# Reading a minibinder interface, swap by swap

The starting design is a 65-residue minibinder that sets its second and third helices against a bacterial protein, the cytotoxic translational repressor of a toxin-antitoxin stability system.

Starting binder: QAETEAELEGSKASMKGNPEYFFAAERLMEKIKNSRGDPKLYASRVAAMRELIVSFNPVEAAKRQ

Target: MSWTVGISGRVAKQIRRLPEPVRAIARQLVHEIETSGPVRQGWPHYGKITGRPGCHHCHIRRGRPTYVAVWKEAGEAQEVEVTYVGTHEGADYGRLC

Predicted starting complex, target first:
């Protein structure tokens, strides 16, 4: 089964601004969501966001800075929206979910 | 799988002079090794590592010019 992953122009710009090696990891994460859905057990620090149904996050590369991704299940079945790809410090889950 | 992973480990080692690439390569190699029992996932992760290797080579060539 496959999932549709939506990425806004803003998030696409976030991805383009990543260091190339971090972008490679982000692309693999999106591919895995597309092929297997939003639950990504085994990705670093993967979890659902408490109090925000259908919102997920993980670290995509630890370091200085640490890069994270946030995605949420959209209203229709098998649809996911990536809402953030960027530094851990810039992630505001209240706005991203 | 052993021969492929040995090749990719060698490519990762060549990235030691660039921490951004080296750390990303370490992350991808860990994921490749964790997917050996899932051929489709394994192949996609190997492909991601090969893309990283390709992008690394042009960056290093440009720095030497």
């Amino acid at each position: 089964m496959s999932w549709t992953v939506g990425i806004s122009g803003r998030v696409a710009k976030q991805i383009r601004r990543l260091p190339e090696p971090v972008r490679a990891i982000a692309r693999q994460l999106v591919h895995e969501i597309e092929t297997s859905g939003p639950v990504r057990q085994g990705w670093p620090h993967y979890g659902k966001i408490t109090g925000r149904p259908g919102c997920h996050h993980c670290h995509i590369r630890r370091g200085r800075p640490t890069y994270v991704a946030v995605w949420k299940e959209a209203g229709e079945a098998q649809e996911v929206e990536v809402t953030y790809v960027g530094t851990h410090e810039g992630a505001d889950y209240g706005r991203l979910c | 799988q052993a021969e492929t992973e040995a090749e990719l480990e060698g490519s990762k080692a060549s990235m030691k002079g660039n921490p951004e690439y080296f750390f990303a390569a370490e992350r991808l190699m860990e994921k490749i090794k964790n997917s050996r029992g899932d051929p489709k996932l394994y192949a996609s992760r190997v492909a991601a590592m090969r893309e990283l290797i390709v992008s690394f080579n042009p960056v290093e060539a440009a720095k030497r010019q």

Binder helix 2 covers a largely nonpolar surface formed by target P21, I25 and W43, and makes a salt bridge to target R61. Helix 3 faces a more polar stretch that includes target Q28, H31 and E32.

All structures here are modeled, and the effects on binding are computed estimates, untested by experiment. Each variant is compared with the template, meaning the best design so far.

## K31→L

Is predicted binding enhanced by K31→L in helix 2?

Result: Yes, greatly enhanced. Both side chains rest against target W43, but leucine offers the ring a hydrocarbon surface with no charge to keep solvated, which probably suits it better. Elsewhere, binder E20 meets target P19, binder A24 meets target I25, and binder E26 pairs with target R62, while binder R45 leaves target Q28. This variant becomes the template.

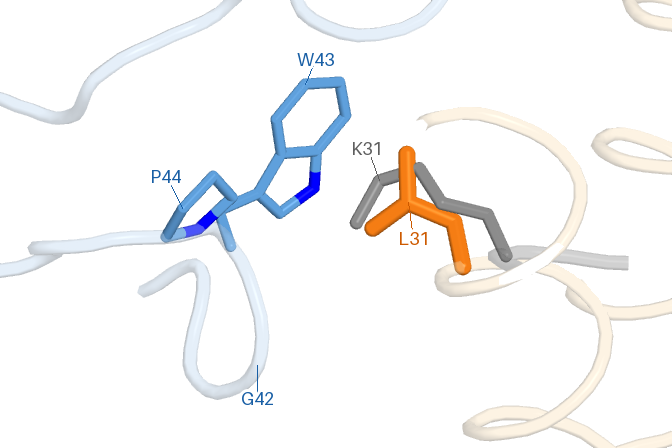
K31→L beside target G42, W43 and P44, with the old side chain gray, the new one orange and target residues blue. The close-ups each come from a single predicted structure, whose polar contacts are dashed; the text goes by what most predictions agree on, which may be fewer bonds.

## R45→M

Does R45→M in helix 3 weaken predicted binding?

Result: Yes, severely. Arginine forms a salt bridge with target E32, despite lying near the positive target R40. Neutral methionine cannot supply that bridge, a plausible cost, although the variant's placement is too uncertain for its contacts to be read.

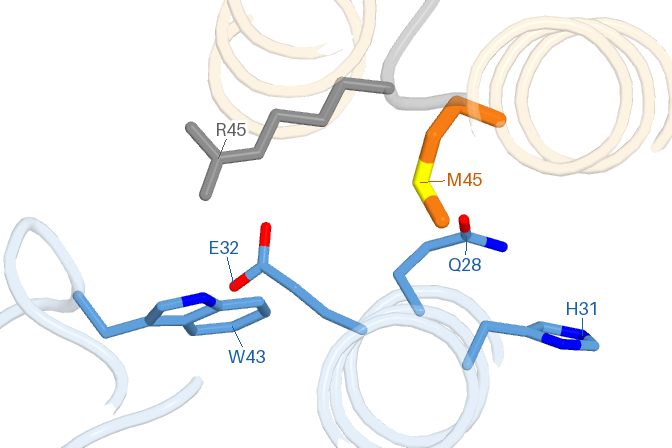
R45→M with target Q28, H31, E32 and W43.

## R45→K

True or false: with R45→K, the binder is no longer expected to bind as well as the template.

Result: True, it is expected to bind far less well. Lysine keeps the salt bridge to target E32 and also lies against target Q28, while binder E20 loses touch with target P19. Positive charge alone thus seems insufficient. Arginine's reach or its broad hydrogen-bonding tip may matter, but the contacts do not explain so large a drop.

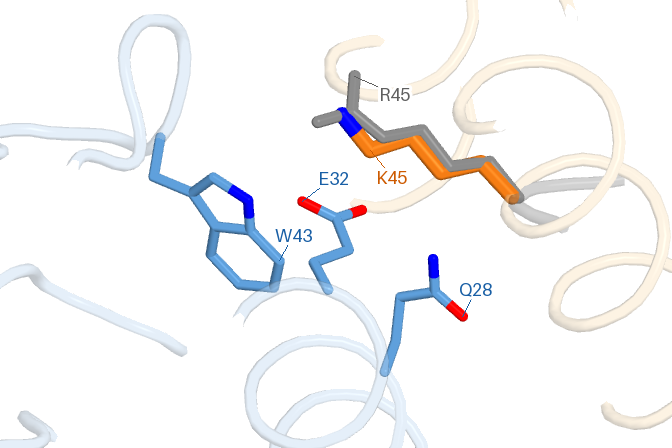
R45→K with target Q28, E32 and W43.

## S44→H

True or false: relative to the template, S44→H in helix 3 would favor binding in the model.

Result: False; predicted binding is about the same. Serine hydrogen-bonds to target Q28, whereas histidine leans on target H31 and hydrogen-bonds there instead. One polar contact appears to stand in for another, and the template keeps serine.

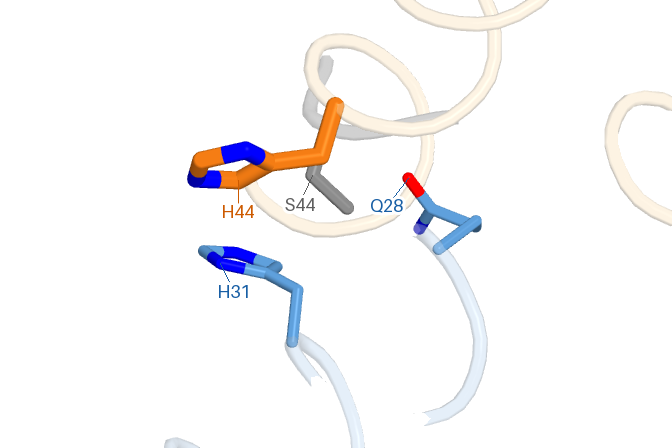
S44→H with target Q28 and H31.

## E51→K

Compare the E51→K variant with the template: which is predicted to bind more tightly?

Result: Neither; they look equivalent. In the template, this helix 3 glutamate only grazes target R27, and lysine finds no lasting partner. Tolerance of a charge reversal suggests that the position contributes little.

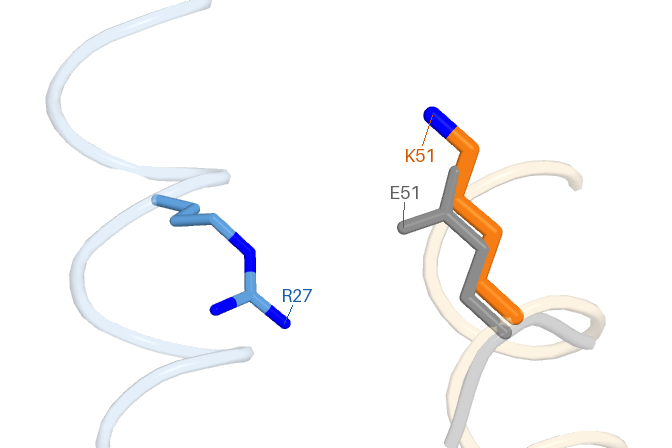
E51→K with target R27.

## E20→D

Is modeled binding enhanced by E20→D in binder helix 2?

Result: No, it is essentially unaltered. Aspartate is one carbon shorter than glutamate, yet preserves both the contact with target P19 and the salt bridge to target R61. Either acid apparently reaches far enough.

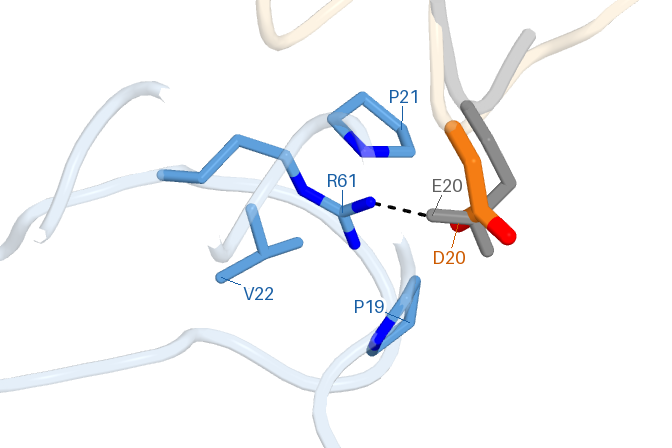
Binder E20→D with target P19, P21, V22 and R61.

## E26→L

Does E26→L in helix 2 weaken predicted binding?

Result: No, it looks unaffected. The salt bridge to target R62 disappears, and leucine makes no persistent contact in its place. That bridge may be worth little, as is common when water competes for both charges.

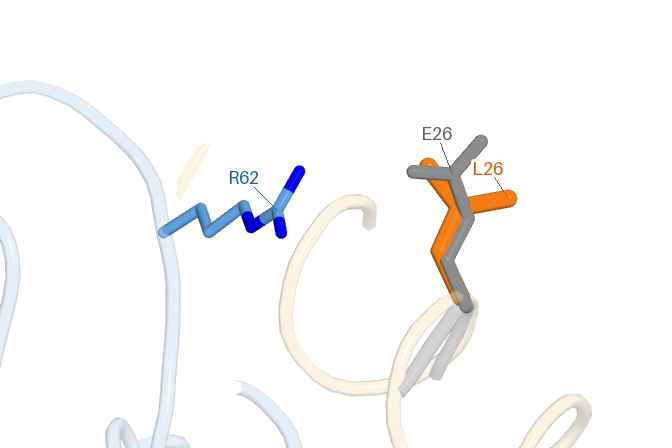
E26→L with target R62.

## Y21→I

True or false: with Y21→I in helix 2, the binder falls short of the template's predicted binding.

Result: True, it is predicted to bind less well. Tyrosine lies against target P21 and hydrogen-bonds to target E20. Isoleucine still touches the proline but cannot make that bond. The cost could come from losing the hydroxyl, the flat ring or both.

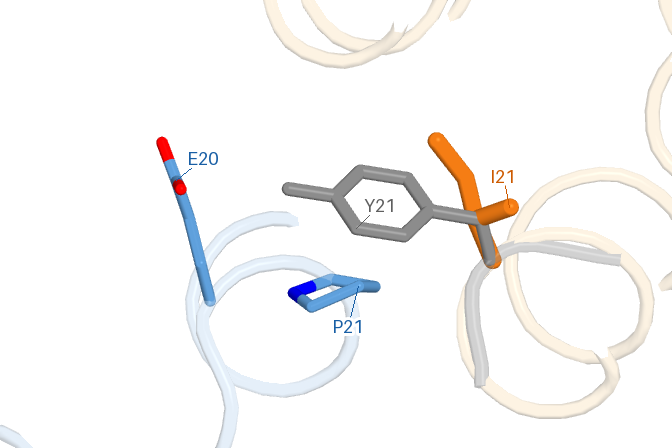
Y21→I with target E20 and P21.

## A24→L

True or false: relative to the template, A24→L in helix 2 would be expected to favor binding.

Result: False; it is expected to disfavor binding. Alanine nestles against target P21 and I25. Leucine additionally reaches target V22 and R61, but binder R27 loses target I25 and binder E26 loses its bridge to target R62. The extra bulk probably disturbs a close fit, even though it touches more of the target.

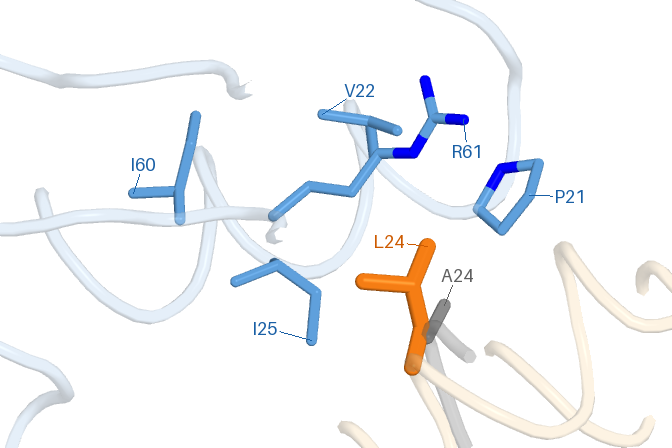
A24→L with target P21, V22, I25, I60 and R61.

## R45→Y

Compare the R45→Y variant with the template: which binds more tightly in the prediction?

Result: The template does, by a wide margin. Tyrosine puts a rigid, neutral ring where arginine pairs with target E32. Losing arginine's interaction is a likely cause, but the model gives no reliable bound arrangement in which to check this.

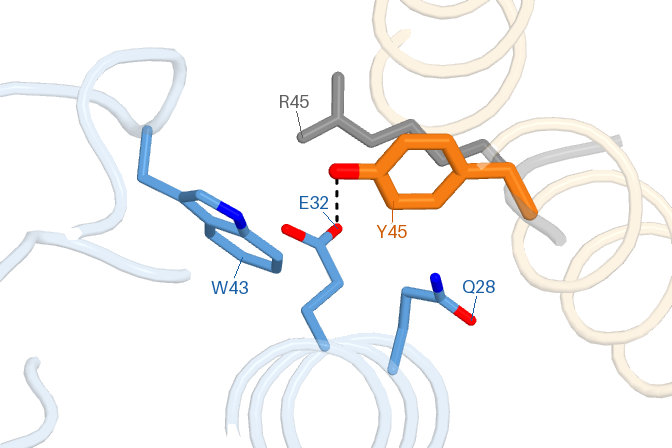
R45→Y with target Q28, E32 and W43.

## F23→G

Is computed binding enhanced by F23→G in helix 2?

Result: No, it is essentially unchanged. Phenylalanine lies along target R61 and R62, while glycine just brushes R61, and the bridge from binder E26 to target R62 lapses. The ring seems dispensable despite its size.

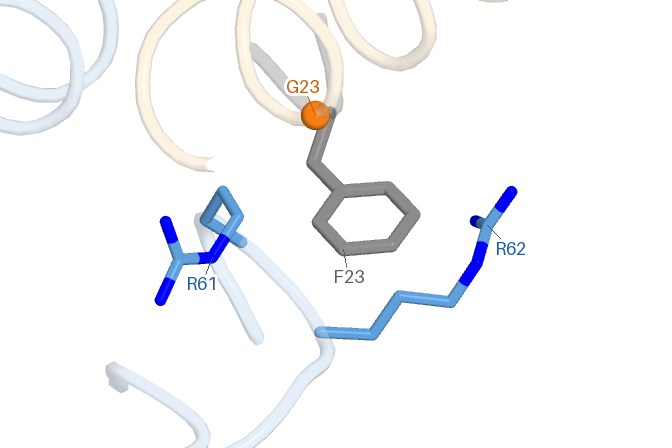
F23→G with target R61 and R62.

## P58→R

Does P58→R in helix 3 weaken predicted binding?

Result: No, it strengthens it. Neither residue holds a steady contact with the target in this comparison, so the contacts do not explain the gain. Proline restricts the backbone and lacks an amide hydrogen, so replacing it might help the helix. The swap joins K31→L in the template.

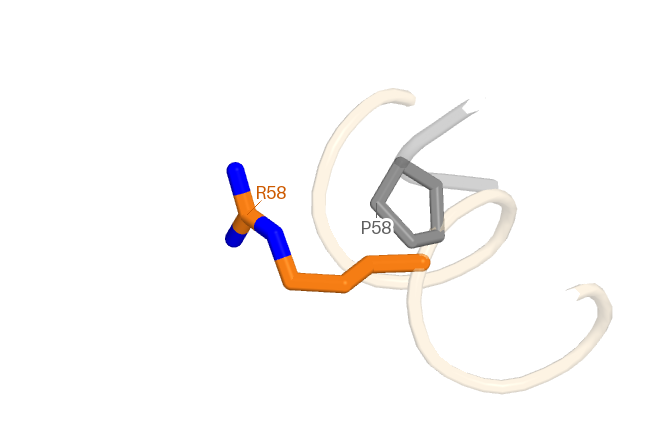
P58→R, with no target residue near enough to be drawn.

## F23→G alongside R58

True or false: with F23→G added to the updated template, the binder is no longer predicted to bind as well.

Result: False; it is predicted to bind about as well. Here phenylalanine touches target R61, and glycine has no consistent partner. A similar outcome in a second background supports the view that this ring adds little.

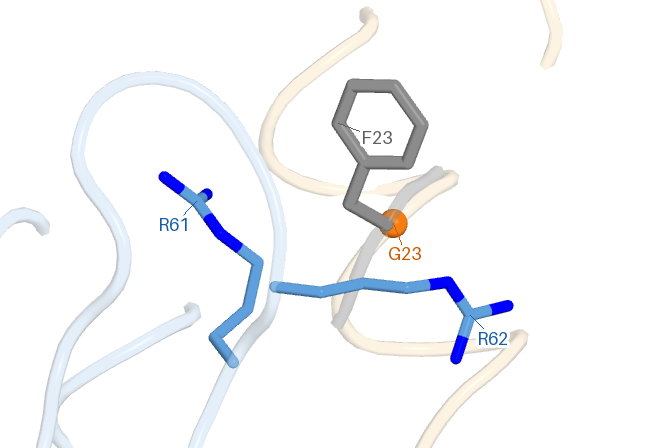
F23→G near target R61 and R62.

## R27→T

True or false: relative to the template, R27→T in binder helix 2 would favor modeled binding.

Result: True. Arginine touches target I25 and P44 but brings its positive charge close to target R62. The small, neutral threonine keeps the I25 contact, and binder A24 now reaches target R61. Relief of charge repulsion is a reasonable explanation. The swap is carried into the template.

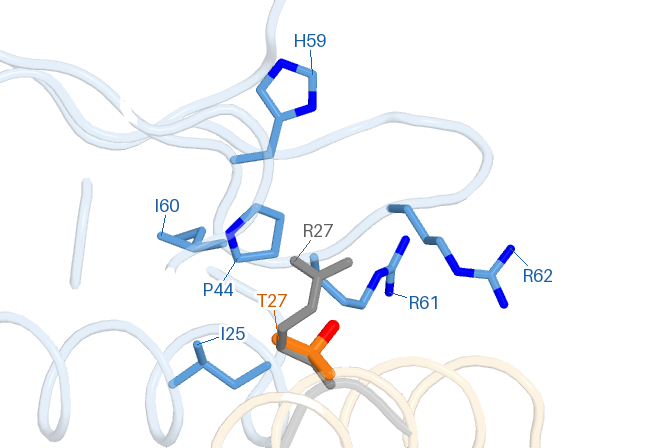
Binder R27→T with target I25, P44, H59, I60, R61 and R62.

## R45→T

Compare the R45→T variant with the template: which is expected to hold the target more tightly?

Result: The template, by far. Threonine hydrogen-bonds to target Q28 but gives up the salt bridge to target E32. Binder S44 shifts its hydrogen bond from target Q28 to H31, and binder N34 loses its bond to the backbone of target G42. Together with methionine, lysine and tyrosine, this suggests a need for arginine's shape as well as its charge.

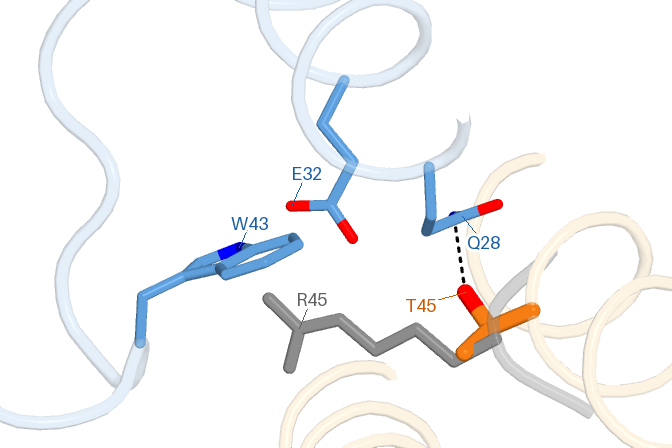
R45→T with target Q28, E32 and W43.

## S55→K

Is predicted binding enhanced by S55→K in helix 3?

Result: No, it stays about level. Serine hydrogen-bonds to target E20; lysine rests against that residue and approaches the like-charged target R27. Meanwhile, binder E51 gains a salt bridge to that arginine, so gains and losses may cancel.

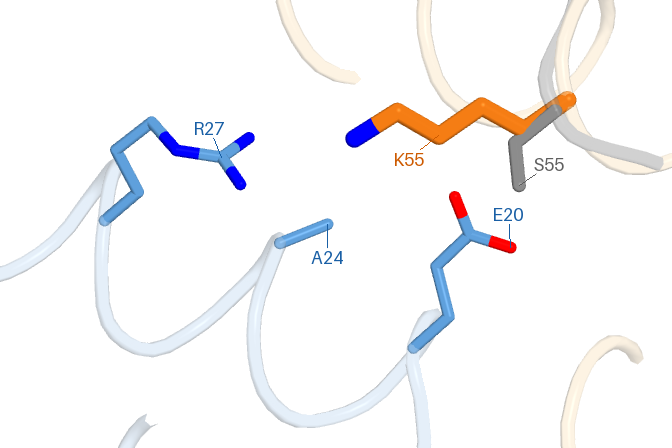
S55→K with target E20, A24 and R27.

## L28→I

Does L28→I in helix 2 weaken computed binding?

Result: No, it appears unaffected. Both isomers sit against target I25, which seems to accept either branching pattern in a nonpolar neighbor of this size.

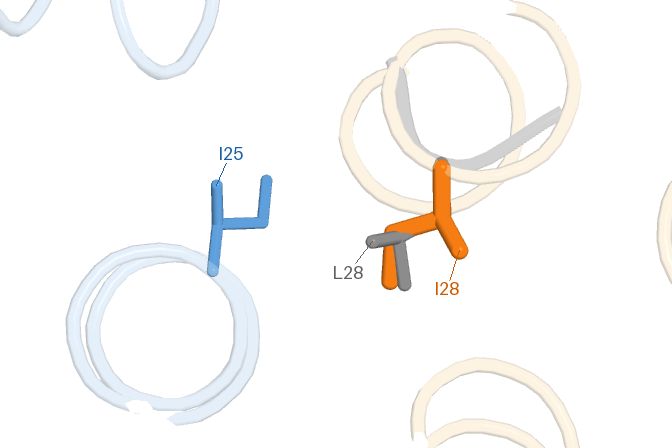
L28→I with target I25.

## A48→T

True or false: with A48→T in helix 3, the binder no longer matches the template's predicted binding.

Result: False; the predictions are about equal. Threonine keeps alanine's contact with target Q28 and adds a hydrogen bond to it, while binder E30 pairs with target R62. These polar contacts may only repay the cost of displacing water. The template keeps alanine.

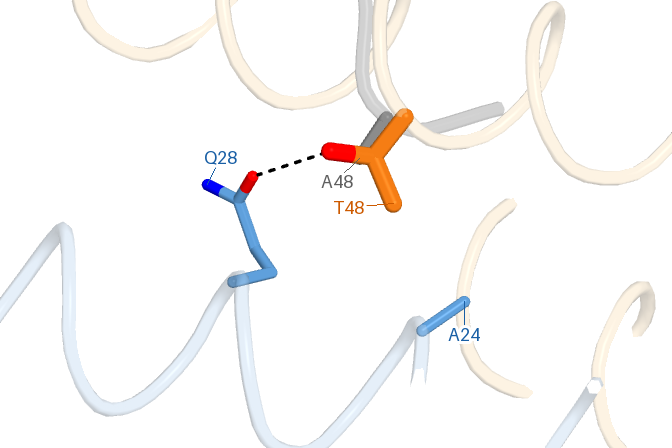
A48→T with target A24 and Q28.

## K31→L, P58→R and R27→T together

The best design overall carries these three swaps. It is predicted to bind far better than the start, and its interface is modeled with confidence.

Final binder: QAETEAELEGSKASMKGNPEYFFAAETLMELIKNSRGDPKLYASRVAAMRELIVSFNRVEAAKRQ

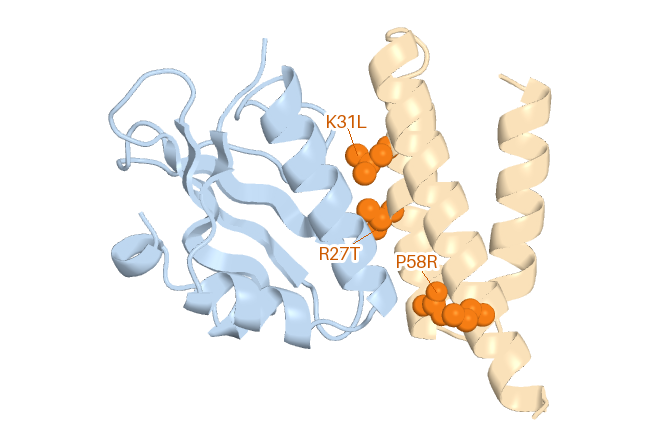
The final complex, with the target pale blue, the binder pale orange and side chains that differ from the start as orange spheres.

What does this target want from a binder? On helix 3, the predictions strongly favor arginine at position 45, facing target E32; even lysine is a poor substitute. They also prefer arginine to proline at 58. Binder R58 pairs with target E20 in the final model, although that bridge is not evident when the swap first helps.

On helix 2, they favor leucine over lysine at 31 against target W43, a small alanine at 24 against target P21 and I25, and tyrosine at 21 beside target E20 and P21. At binder position 27, neutral threonine is preferred to arginine near target R62. The binder tolerates either acid at 20, leucine or isoleucine at 28, and the swaps tried at 23, 26, 44, 48, 51 and 55.

The predictions therefore argue against replacing binder R45 or Y21, adding bulk at 24, or placing positive side chains at 27 and 31.